# Reading a Binder Interface, Mutation by Mutation

## The surface being covered

The target is an RNA polymerase from Actinomycetes, possibly only one domain of it. The binder covered a patch built from several pieces: a loop running from K10 through F14, a helix carrying N28 and Q31, a strand from R179 to G184, a greasy spot around L195 and F196, and a last helix presenting Y209 and Q210. The binder is a small protein of 93 residues. Its third strand (K69 to D75) lay along the target strand, while its second helix sat over F196.

Every structure and every outcome below comes from a prediction model; nothing here was measured in an assay.

Target sequence: MGHPGVTSPKGSEFVPMIWGAKSVTPSNLQQARKNGRYLLGFNEPDMGGQANMSVEQALDLWPQLESTGLPLGSPAVAWGGDRPGEWLDRFMTGAKERGYRVDFIALHWYGGDFTTANAVNQLKAYLQAVHDRYKLPIWLTEFALIDFSNGVRFPSQAQQAAFLTAATRMLGGLSWLHRYAWFGLPATDKDQTGLFRTGSAATAVGRAYQAAR

Starting binder sequence: MTLRELLIKNGVSPDEFDIYISDEDPYDPNSGDAPTVYVVMKRFEIAGKVWDILQTKGKEFIKDLKQMKLHAKRDRDGRDTFPIKFKGKNIKI

Co-folded model of the target and the binder:
Amino acid sequence: MGHPGVTSPKGSEFVPMIWGAKSVTPSNLQQARKNGRYLLGFNEPDMGGQANMSVEQALDLWPQLESTGLPLGSPAVAWGGDRPGEWLDRFMTGAKERGYRVDFIALHWYGGDFTTANAVNQLKAYLQAVHDRYKLPIWLTEFALIDFSNGVRFPSQAQQAAFLTAATRMLGGLSWLHRYAWFGLPATDKDQTGLFRTGSAATAVGRAYQAAR
Amino acid sequence: MTLRELLIKNGVSPDEFDIYISDEDPYDPNSGDAPTVYVVMKRFEIAGKVWDILQTKGKEFIKDLKQMKLHAKRDRDGRDTFPIKFKGKNIKI
């Protein structure tokens, strides 16, 4: 339940996040308990331009997130969630050693190979490898085709829409994948990943989302 | 005028959206002064309408229109939500 006493809520799901170390505050934790039914952990703690946390720092703060009593999603790593010795592996190992609770795995994924079949296969293989390792439900909390290898590149709108259609079909077939969230950038003059242009006109990606089931 | 009143005045039923505010801003490493605002819809068509209203008439509530984002979320049961997220200014609900 989101904002009690302001309007008659329509029952939309709001999932709070404790974004980084500075976000671990009594106010944010209380707000999460009041408004959320799930809690997401730190955002890309493995990235210097994001939450930028050592595994030790994240483990030191984790009991405060646990104190909300909410079902709790792992920190969402930017990459390597399937790899031994990388950030998520070290975090989950440390959490297990300490008896900490992690109820589901949150992941981000961005595809730099714009060929639809390759991108879908790469996404599926990644999610499957993470699930095989941890055997917890997965929430794919950010995904789209964006190539970060040489600046920031986007596929054509046709490629992006084709990927969305094929990826959501694949994701719907994974019983342990419980949520997905498309990362929609503003679509003002270059659609990119956005669902709507200026005005209410849907992009090709927006129309693909609307059609996906 | 509040953000809620803006949306209603422009034809969005109060039953079609929720507004949430967080004290922390994911893109503000100093955290603090600019709240993150989420306007959340369950229907695709309403999300498009709210997107348009915010872009064309919502400037006084939005710190930077170029940073406004919309995520399309879906759960296992096929239920959609469409949170529009932005850094707020002059926010009054």
């Amino acid at each position: 339940m989101g904002h009690p006493g302001v309007t008659s809520p329509k029952g939309s799901e709001f999932v709070p996040m404790i974004w980084g170390a500075k976000s671990v505050t009594p106010s944010n934790l209380q707000q999460a308990r009041k408004n959320g039914r799930y809690l997401l952990g730190f955002n890309e703690p493995d990235m210097g331009g994001q939450a930028n946390m050592s595994v030790e720092q994240a483990l030191d703060l984790w009991p405060q997130l646990e104190s909300t009593g909410l079902p709790l999603g792992s920190p969402a790593v930017a990459w390597g969630g399937d790899r031994p010795g990388e950030w998520l592996d070290r975090f989950m190992t440390g959490a297990k050693e300490r008896g900490y609770r992690v109820d589901f795995i949150a992941l981000h994924w961005y595809g730099g190979d714009f060929t639809t079949a390759n991108a879908v296969n790469q996404l599926k293989a990644y999610l499957q490898a993470v699930h095989d390792r941890y055997k917890l439900p997965i929430w794919l909390t950010e995904f789209a085709l964006i190539d970060f290898s040489n600046g920031v590149r986007f596929p054509s709108q046709a490629q992006q829409a084709a990927f969305l259609t094929a990826a959501t079909r694949m994701l719907g077939g994974l019983s342990w994948l419980h949520r997905y969230a498309w990362f929609g950038l503003p679509a003002t003059d270059k659609d990119q990943t956005g669902l709507f242009r200026t005005g209410s006109a849907a992009t090709a990606v927006g129309r693909a989302y609307q059609a996906a089931r | 005028m509040t953000l809620r009143e803006l949306l209603i005045k422009n034809g969005v039923s109060p039953d079609e959206f929720d507004i949430y505010i967080s004290d922390e801003d994911p893109y503000d490493p100093n955290s603090g002064d600019a709240p993150t605002v989420y306007v959340v819809m369950k229907r695709f068509e309403i999300a498009g309408k709210v997107w348009d209203i915010l872009q064309t008439k919502g400037k006084e509530f939005i710190k930077d229109l170029k940073q406004m984002k919309l995520h399309a979320k879906r759960d296992r049961d096929g239920r959609d939500t469409f949170p529009i997220k932005f850094k707020g200014k002059n926010i009054k609900i």

Each mutant was built on the reference, meaning the best design so far. The starting binder was the first reference.

## The strand edge and the Y209 helix

The first mutant combined K49->Y, R74->E and R76->Q. K49 only grazed the target's S200. R74 paired backbone to backbone with Y180, and its side chain hydrogen-bonded Y180 and the backbone of A212 while lying against Y209. R76 paired with H178 and rested on it. Together the mutations may render the binder, relative to the reference, much less potent at binding the target. The model found no trustworthy placement, so there were no new contacts to read. One plausible reason is that glutamate reversed the charge of R74 and could not replace its contacts. The reference stood.

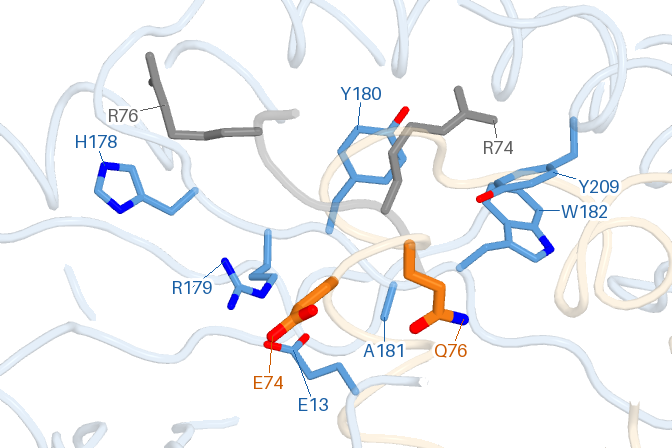
R74->E and R76->Q laid onto the earlier design's pose, with old side chains gray, new ones orange, and target residues E13, H178, R179, Y180, A181, W182 and Y209 blue. Dashes in these pictures mark polar contacts in a single prediction; the text counts only contacts that most of the models share.

Next came E16->F, E24->G and Q55->D. E16 had no lasting contact, E24 brushed K22, S23, T25 and N28, and Q55 brushed T198. If we introduce these three, what we will see is much looser predicted binding. Again the pose was unreliable. Losing E24's negative charge near the target's K22 may have hurt, though the trio cannot be separated. The reference was unchanged.

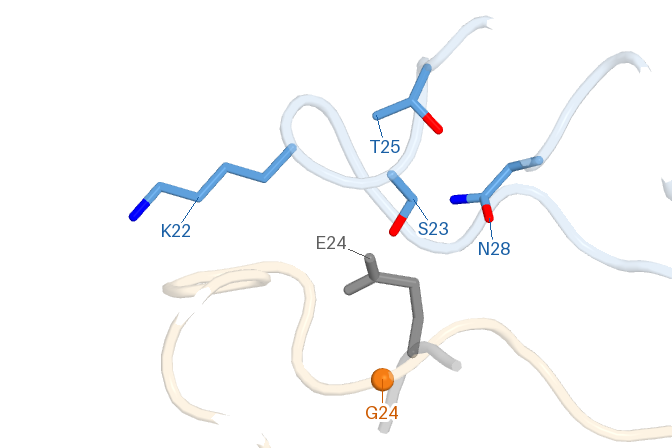
The E24->G site beside target residues K22, S23, T25 and N28.

The third mutant carried D18->L, N30->Y and A72->L. D18 hydrogen-bonded the target's S12, N30 touched nothing steadily, and A72 paired with W182's backbone and sat against Y209. This mutant should bind the target far less avidly than the reference, by prediction. L18 kept only packing on S12, and Y30 still found no partner. L72 kept its pairing and pressed on both W182 and Y209, but neighboring L70 lost its backbone pairing with G184. The larger side chain at 72 may have crowded the strand. None of the three was kept.

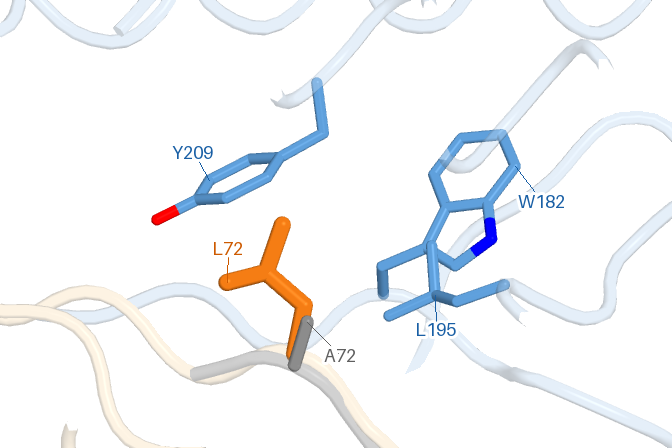
The A72->L site with target residues W182, L195 and Y209.

Then E16->G, N30->S and D80->A were tried. E16 and N30 lacked steady contacts, whereas D80 hydrogen-bonded Y209 and formed a salt bridge with the target's R213. Here's my read on this mutant: probably a large loss in affinity, as modelled. No dependable pose emerged. Alanine cannot carry the charge that answered R213, which makes D80->A a reasonable suspect. The reference stayed put.

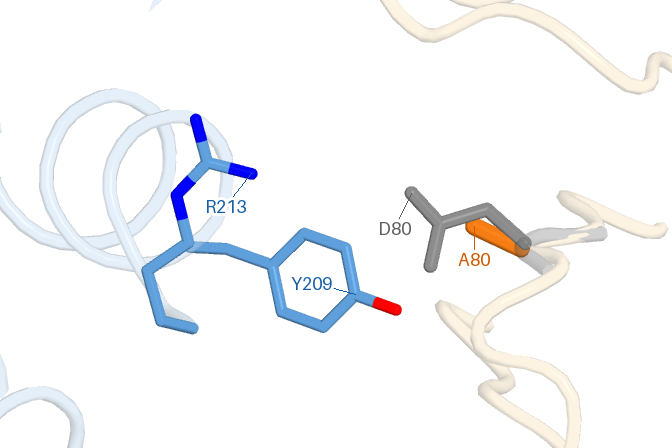
The D80->A site with target residues Y209 and R213.

## The F14 loop and the H178 turn

D18->K, M41->Q and K66->E followed. D18 was the residue bonded to S12, M41 made no steady contact, and K66 just reached P186. These changes may render the binder much less potent at binding the target than the reference, the model suggests. It gave no usable pose. A lysine at 18 would bring positive charge toward a loop that already holds K10, a possible source of trouble. The mutant was dropped.

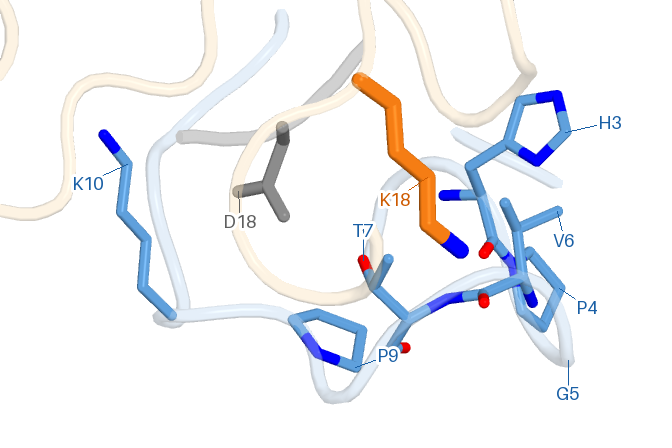
D18->K laid onto the earlier design's pose, with target residues H3, P4, G5, V6, T7, P9 and K10.

The next mutant held Y20->N, P29->Y and G48->V. Y20 packed on the target's F14, P29 was idle, and G48 skimmed F196, G199 and S200. If we introduce them, what we will see is much looser binding, according to the prediction. N20 still touched F14, Y29 reached W19, and V48 settled on F196, so new contacts alone did not rescue the design. Asparagine offers F14 a smaller, more polar surface than tyrosine, which may be part of the cause. The reference remained.

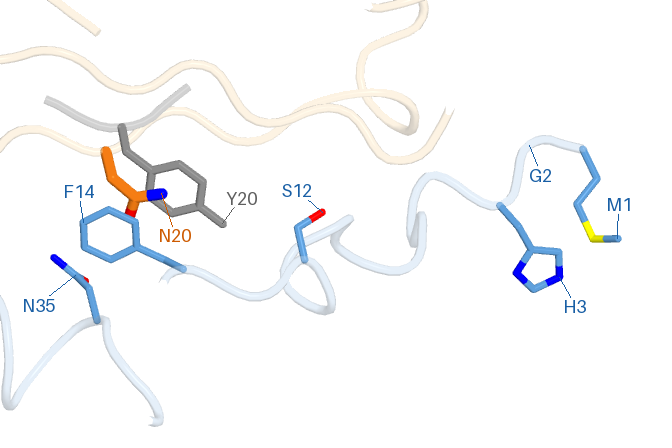
The Y20->N site with target residues M1, G2, H3, S12, F14 and N35.

Y20->A, A72->R and R76->I came next, touching three residues already introduced: Y20 against F14, A72 paired with W182 beside Y209, and R76 paired with H178. This mutant should bind the target far less avidly than the reference, in the model's view. The pose could not be trusted. Alanine removed the ring facing F14, and arginine put bulk and charge where a small residue had fitted; either could have contributed. Nothing was carried forward.

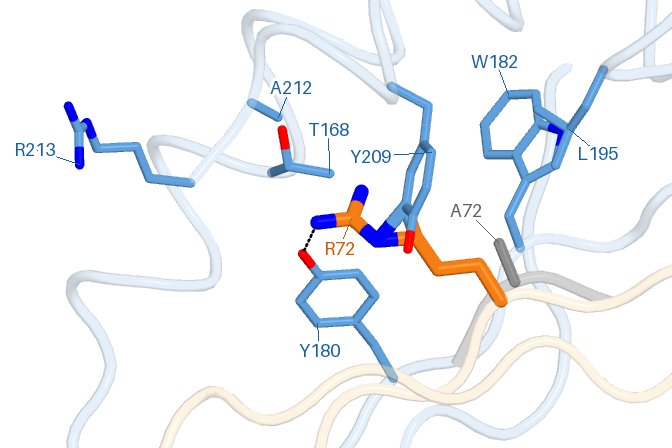
The A72->R site with target residues T168, Y180, W182, L195, Y209, A212 and R213.

Another mutant joined D15->T, S22->Y and R76->Q. D15 brushed S8 and K10, S22 brushed N28 and Q31, and R76 held H178. Here's my read on it: probably no real difference in predicted affinity. T15 lost its light touches, while Y22 packed on F14 and Q31. Q76 kept the pairing and packing with H178, and its side chain hydrogen-bonded the backbone of S175. Glutamine is polar too, which may be why it could stand in for arginine here. With no gain, the reference was kept.

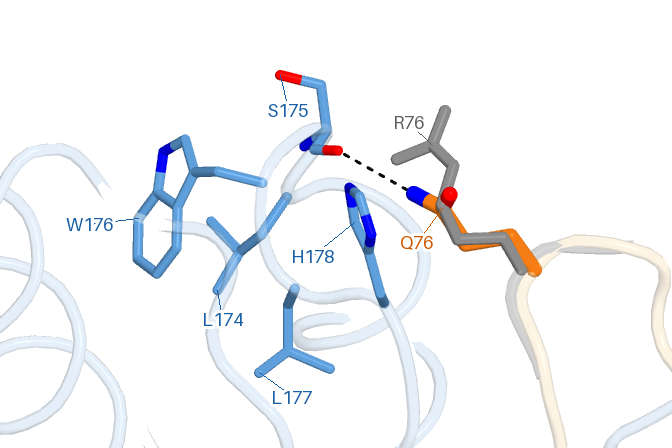
The R76->Q site with target residues L174, S175, W176, L177 and H178.

F17->Y, M41->K and K66->F were then combined. F17 grazed T7, M41 had no steady contact, and K66 barely met P186. The combination may render the binder much less potent at binding the target than the reference, by computation. The model offered no confident arrangement. Such thin starting contacts do not explain so large a drop, and it is best left unexplained. The reference held.

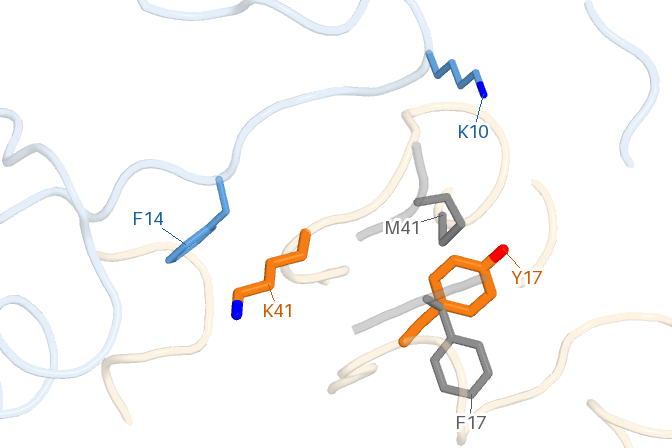
F17->Y and M41->K with target residues K10 and F14.

## The F196 patch

The following mutant contained P26->Q, L70->F and K73->L. P26 packed on W19. L70 paired with G184's backbone and packed on L195 and F196. K73 lay on A181, and its backbone bonded Y209. If we introduce these, what we will see is looser predicted binding, a plain loss rather than a collapse. F70 and L73 kept their predecessors' contacts, Q26 only skimmed W19, and the binder's A47 let go of F196. These contacts do not settle which mutation was costly. The reference stayed.

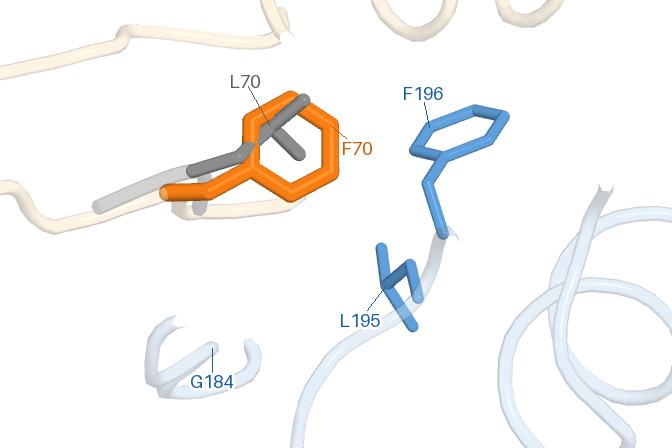
The L70->F site with target residues G184, L195 and F196.

F44->Y, D52->S and I93->V were next. F44 packed on F196, A202, G206 and Q210; D52's side chain bonded the backbone of G199; I93 was free. The mutant should bind the target less avidly than the reference, the model predicts. Y44 gained a hydrogen bond to G206's backbone but lost A202, and S52 kept its packing without the bond to G199. Tyrosine's polar hydroxyl may suit this greasy patch less well than phenylalanine, though D52->S could share the blame. The mutations were not adopted.

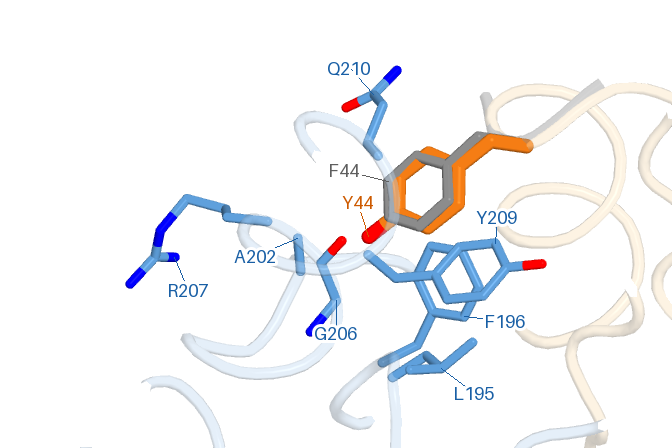
The F44->Y site with target residues L195, F196, A202, G206, R207, Y209 and Q210.

## From the K10 loop to F196

Y38->V, K42->N and G48->A were introduced together. Y38 packed on F14. K42 packed on K10 and S12, and its side chain bonded K10's backbone. G48 skimmed F196, G199 and S200. Here's my read on this mutant: probably a gain in affinity, as computed. V38 lost steady contact, but N42 bonded S12 and the backbone of G11, and A48 packed on F196 and S200. Replacing lysine also took a positive charge away from K10, which may have helped. All three mutations were carried forward, making this the new reference.

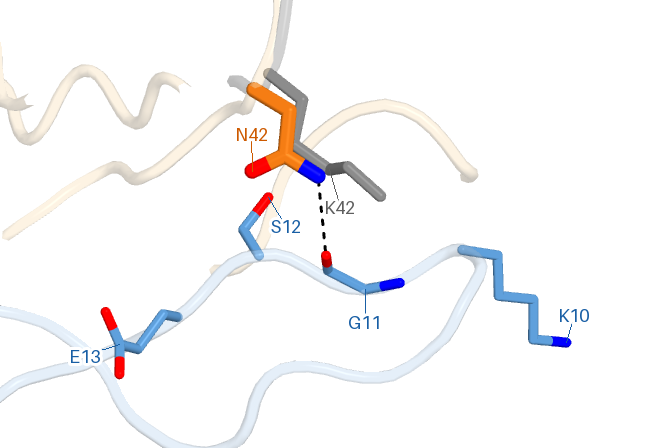
The K42->N site with target residues K10, G11, S12 and E13.

On that background, F44->I, Q55->K and L70->E were tested. F44 now also touched Y209, Q55 brushed P186, R197 and T198, and L70 still sat on L195 and F196. Together they may render the binder much less potent at binding the target than the reference, by prediction. No reliable pose resulted. A charged glutamate facing L195 and F196 is a likely contributor. The reference did not change.

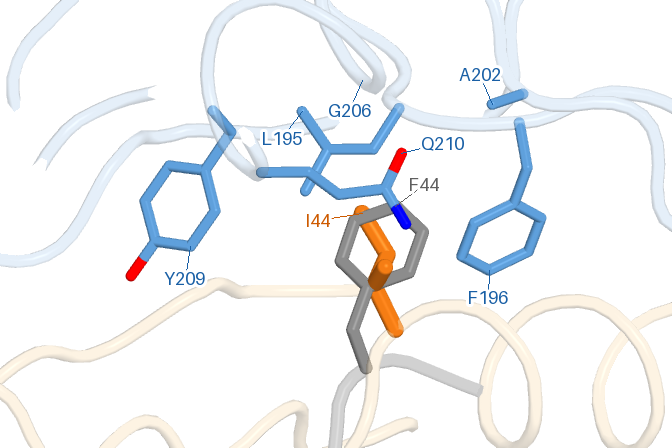
The F44->I site with target residues L195, F196, A202, G206, Y209 and Q210.

D15->T, Q55->E and K85->Q came next. D15 brushed K10, Q55 had the light contacts just described, and K85 had none. If we introduce them, what we will see is steady predicted binding. T15 and Q85 made no lasting contact, and E55 only brushed T198. Elsewhere, P26 left W19 and N42 lost its bond to S12. The altered residues had contributed little contact to begin with, which fits the small effect. The reference was retained.

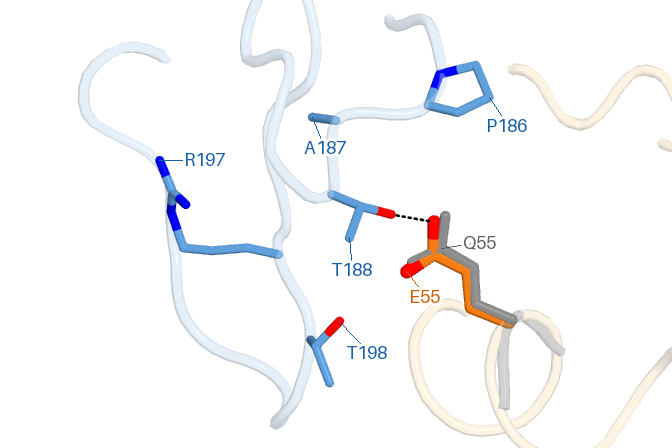
The Q55->E site with target residues P186, A187, T188, R197 and T198.

## The E13 to V15 stretch

This mutant brought in T36->N, T81->S and P83->E. T36 and P83 had no steady contact, and T81 merely brushed E13. The mutant should bind the target more avidly than the reference, according to the model. S81 packed on E13 and bonded its backbone, E83's side chain bonded the backbone of V15, and N36 stayed idle. D18 also bonded S8, and D23 gained T25, while contacts with W19 were lost. Proline's side chain cannot hydrogen-bond and glutamate's can, which may explain part of the gain. All three mutations were kept, giving a new reference.

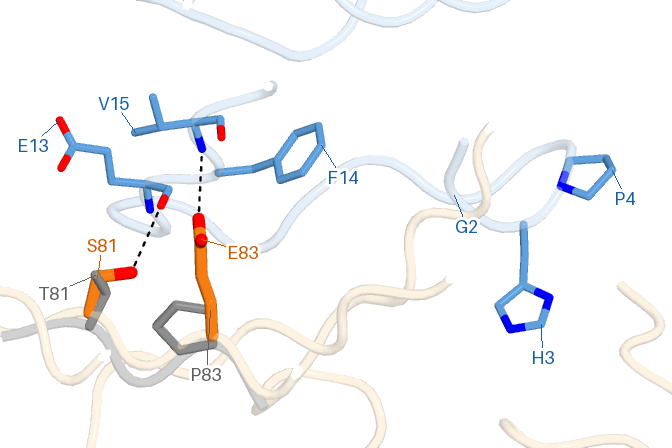
P83->E and T81->S with target residues G2, H3, P4, E13, F14 and V15.

## The finished interface

That last reference was the best design overall. It carried Y38->V, K42->N, G48->A, T36->N, T81->S and P83->E, and was predicted to bind far better than the starting binder.

Final binder sequence: MTLRELLIKNGVSPDEFDIYISDEDPYDPNSGDAPNVVVVMNRFEIAAKVWDILQTKGKEFIKDLKQMKLHAKRDRDGRDSFEIKFKGKNIKI

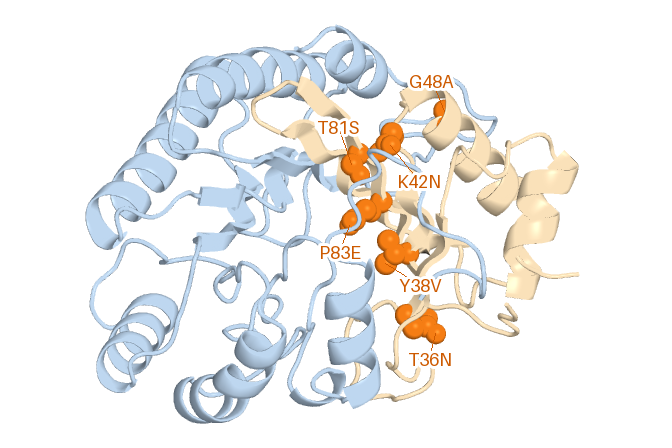
The whole final complex, with the target pale blue, the binder pale orange, and side chains that differ from the start shown as orange spheres.

## What this target wants from a binder

The predictions favored a strand lying along Y180 to G184, with a small residue at 72: both leucine and arginine there appeared in much weaker mutants. They favored arginine at 74 and aspartate at 80, near Y209 and R213, though each was tested once and in company. Position 76 tolerated glutamine in one mutant, while isoleucine appeared only in a failing one.

Over L195 and F196, the predictions favored phenylalanine at 44 and leucine at 70; every replacement tried at either position sat in a weaker mutant. Alanine at 48 accompanied a gain, valine a loss.

Facing the F14 loop, they favored an aromatic ring at 20, an acid at 18, and short polar asparagine at 42. Serine at 81 and glutamate at 83 added hydrogen bonds to the backbone of E13 and V15.

What to avoid, on these predictions, is extra positive charge near K10, bulk at 72, and charge against F196. Because mutations always came in threes, each lesson is a lead to test singly, not a settled rule.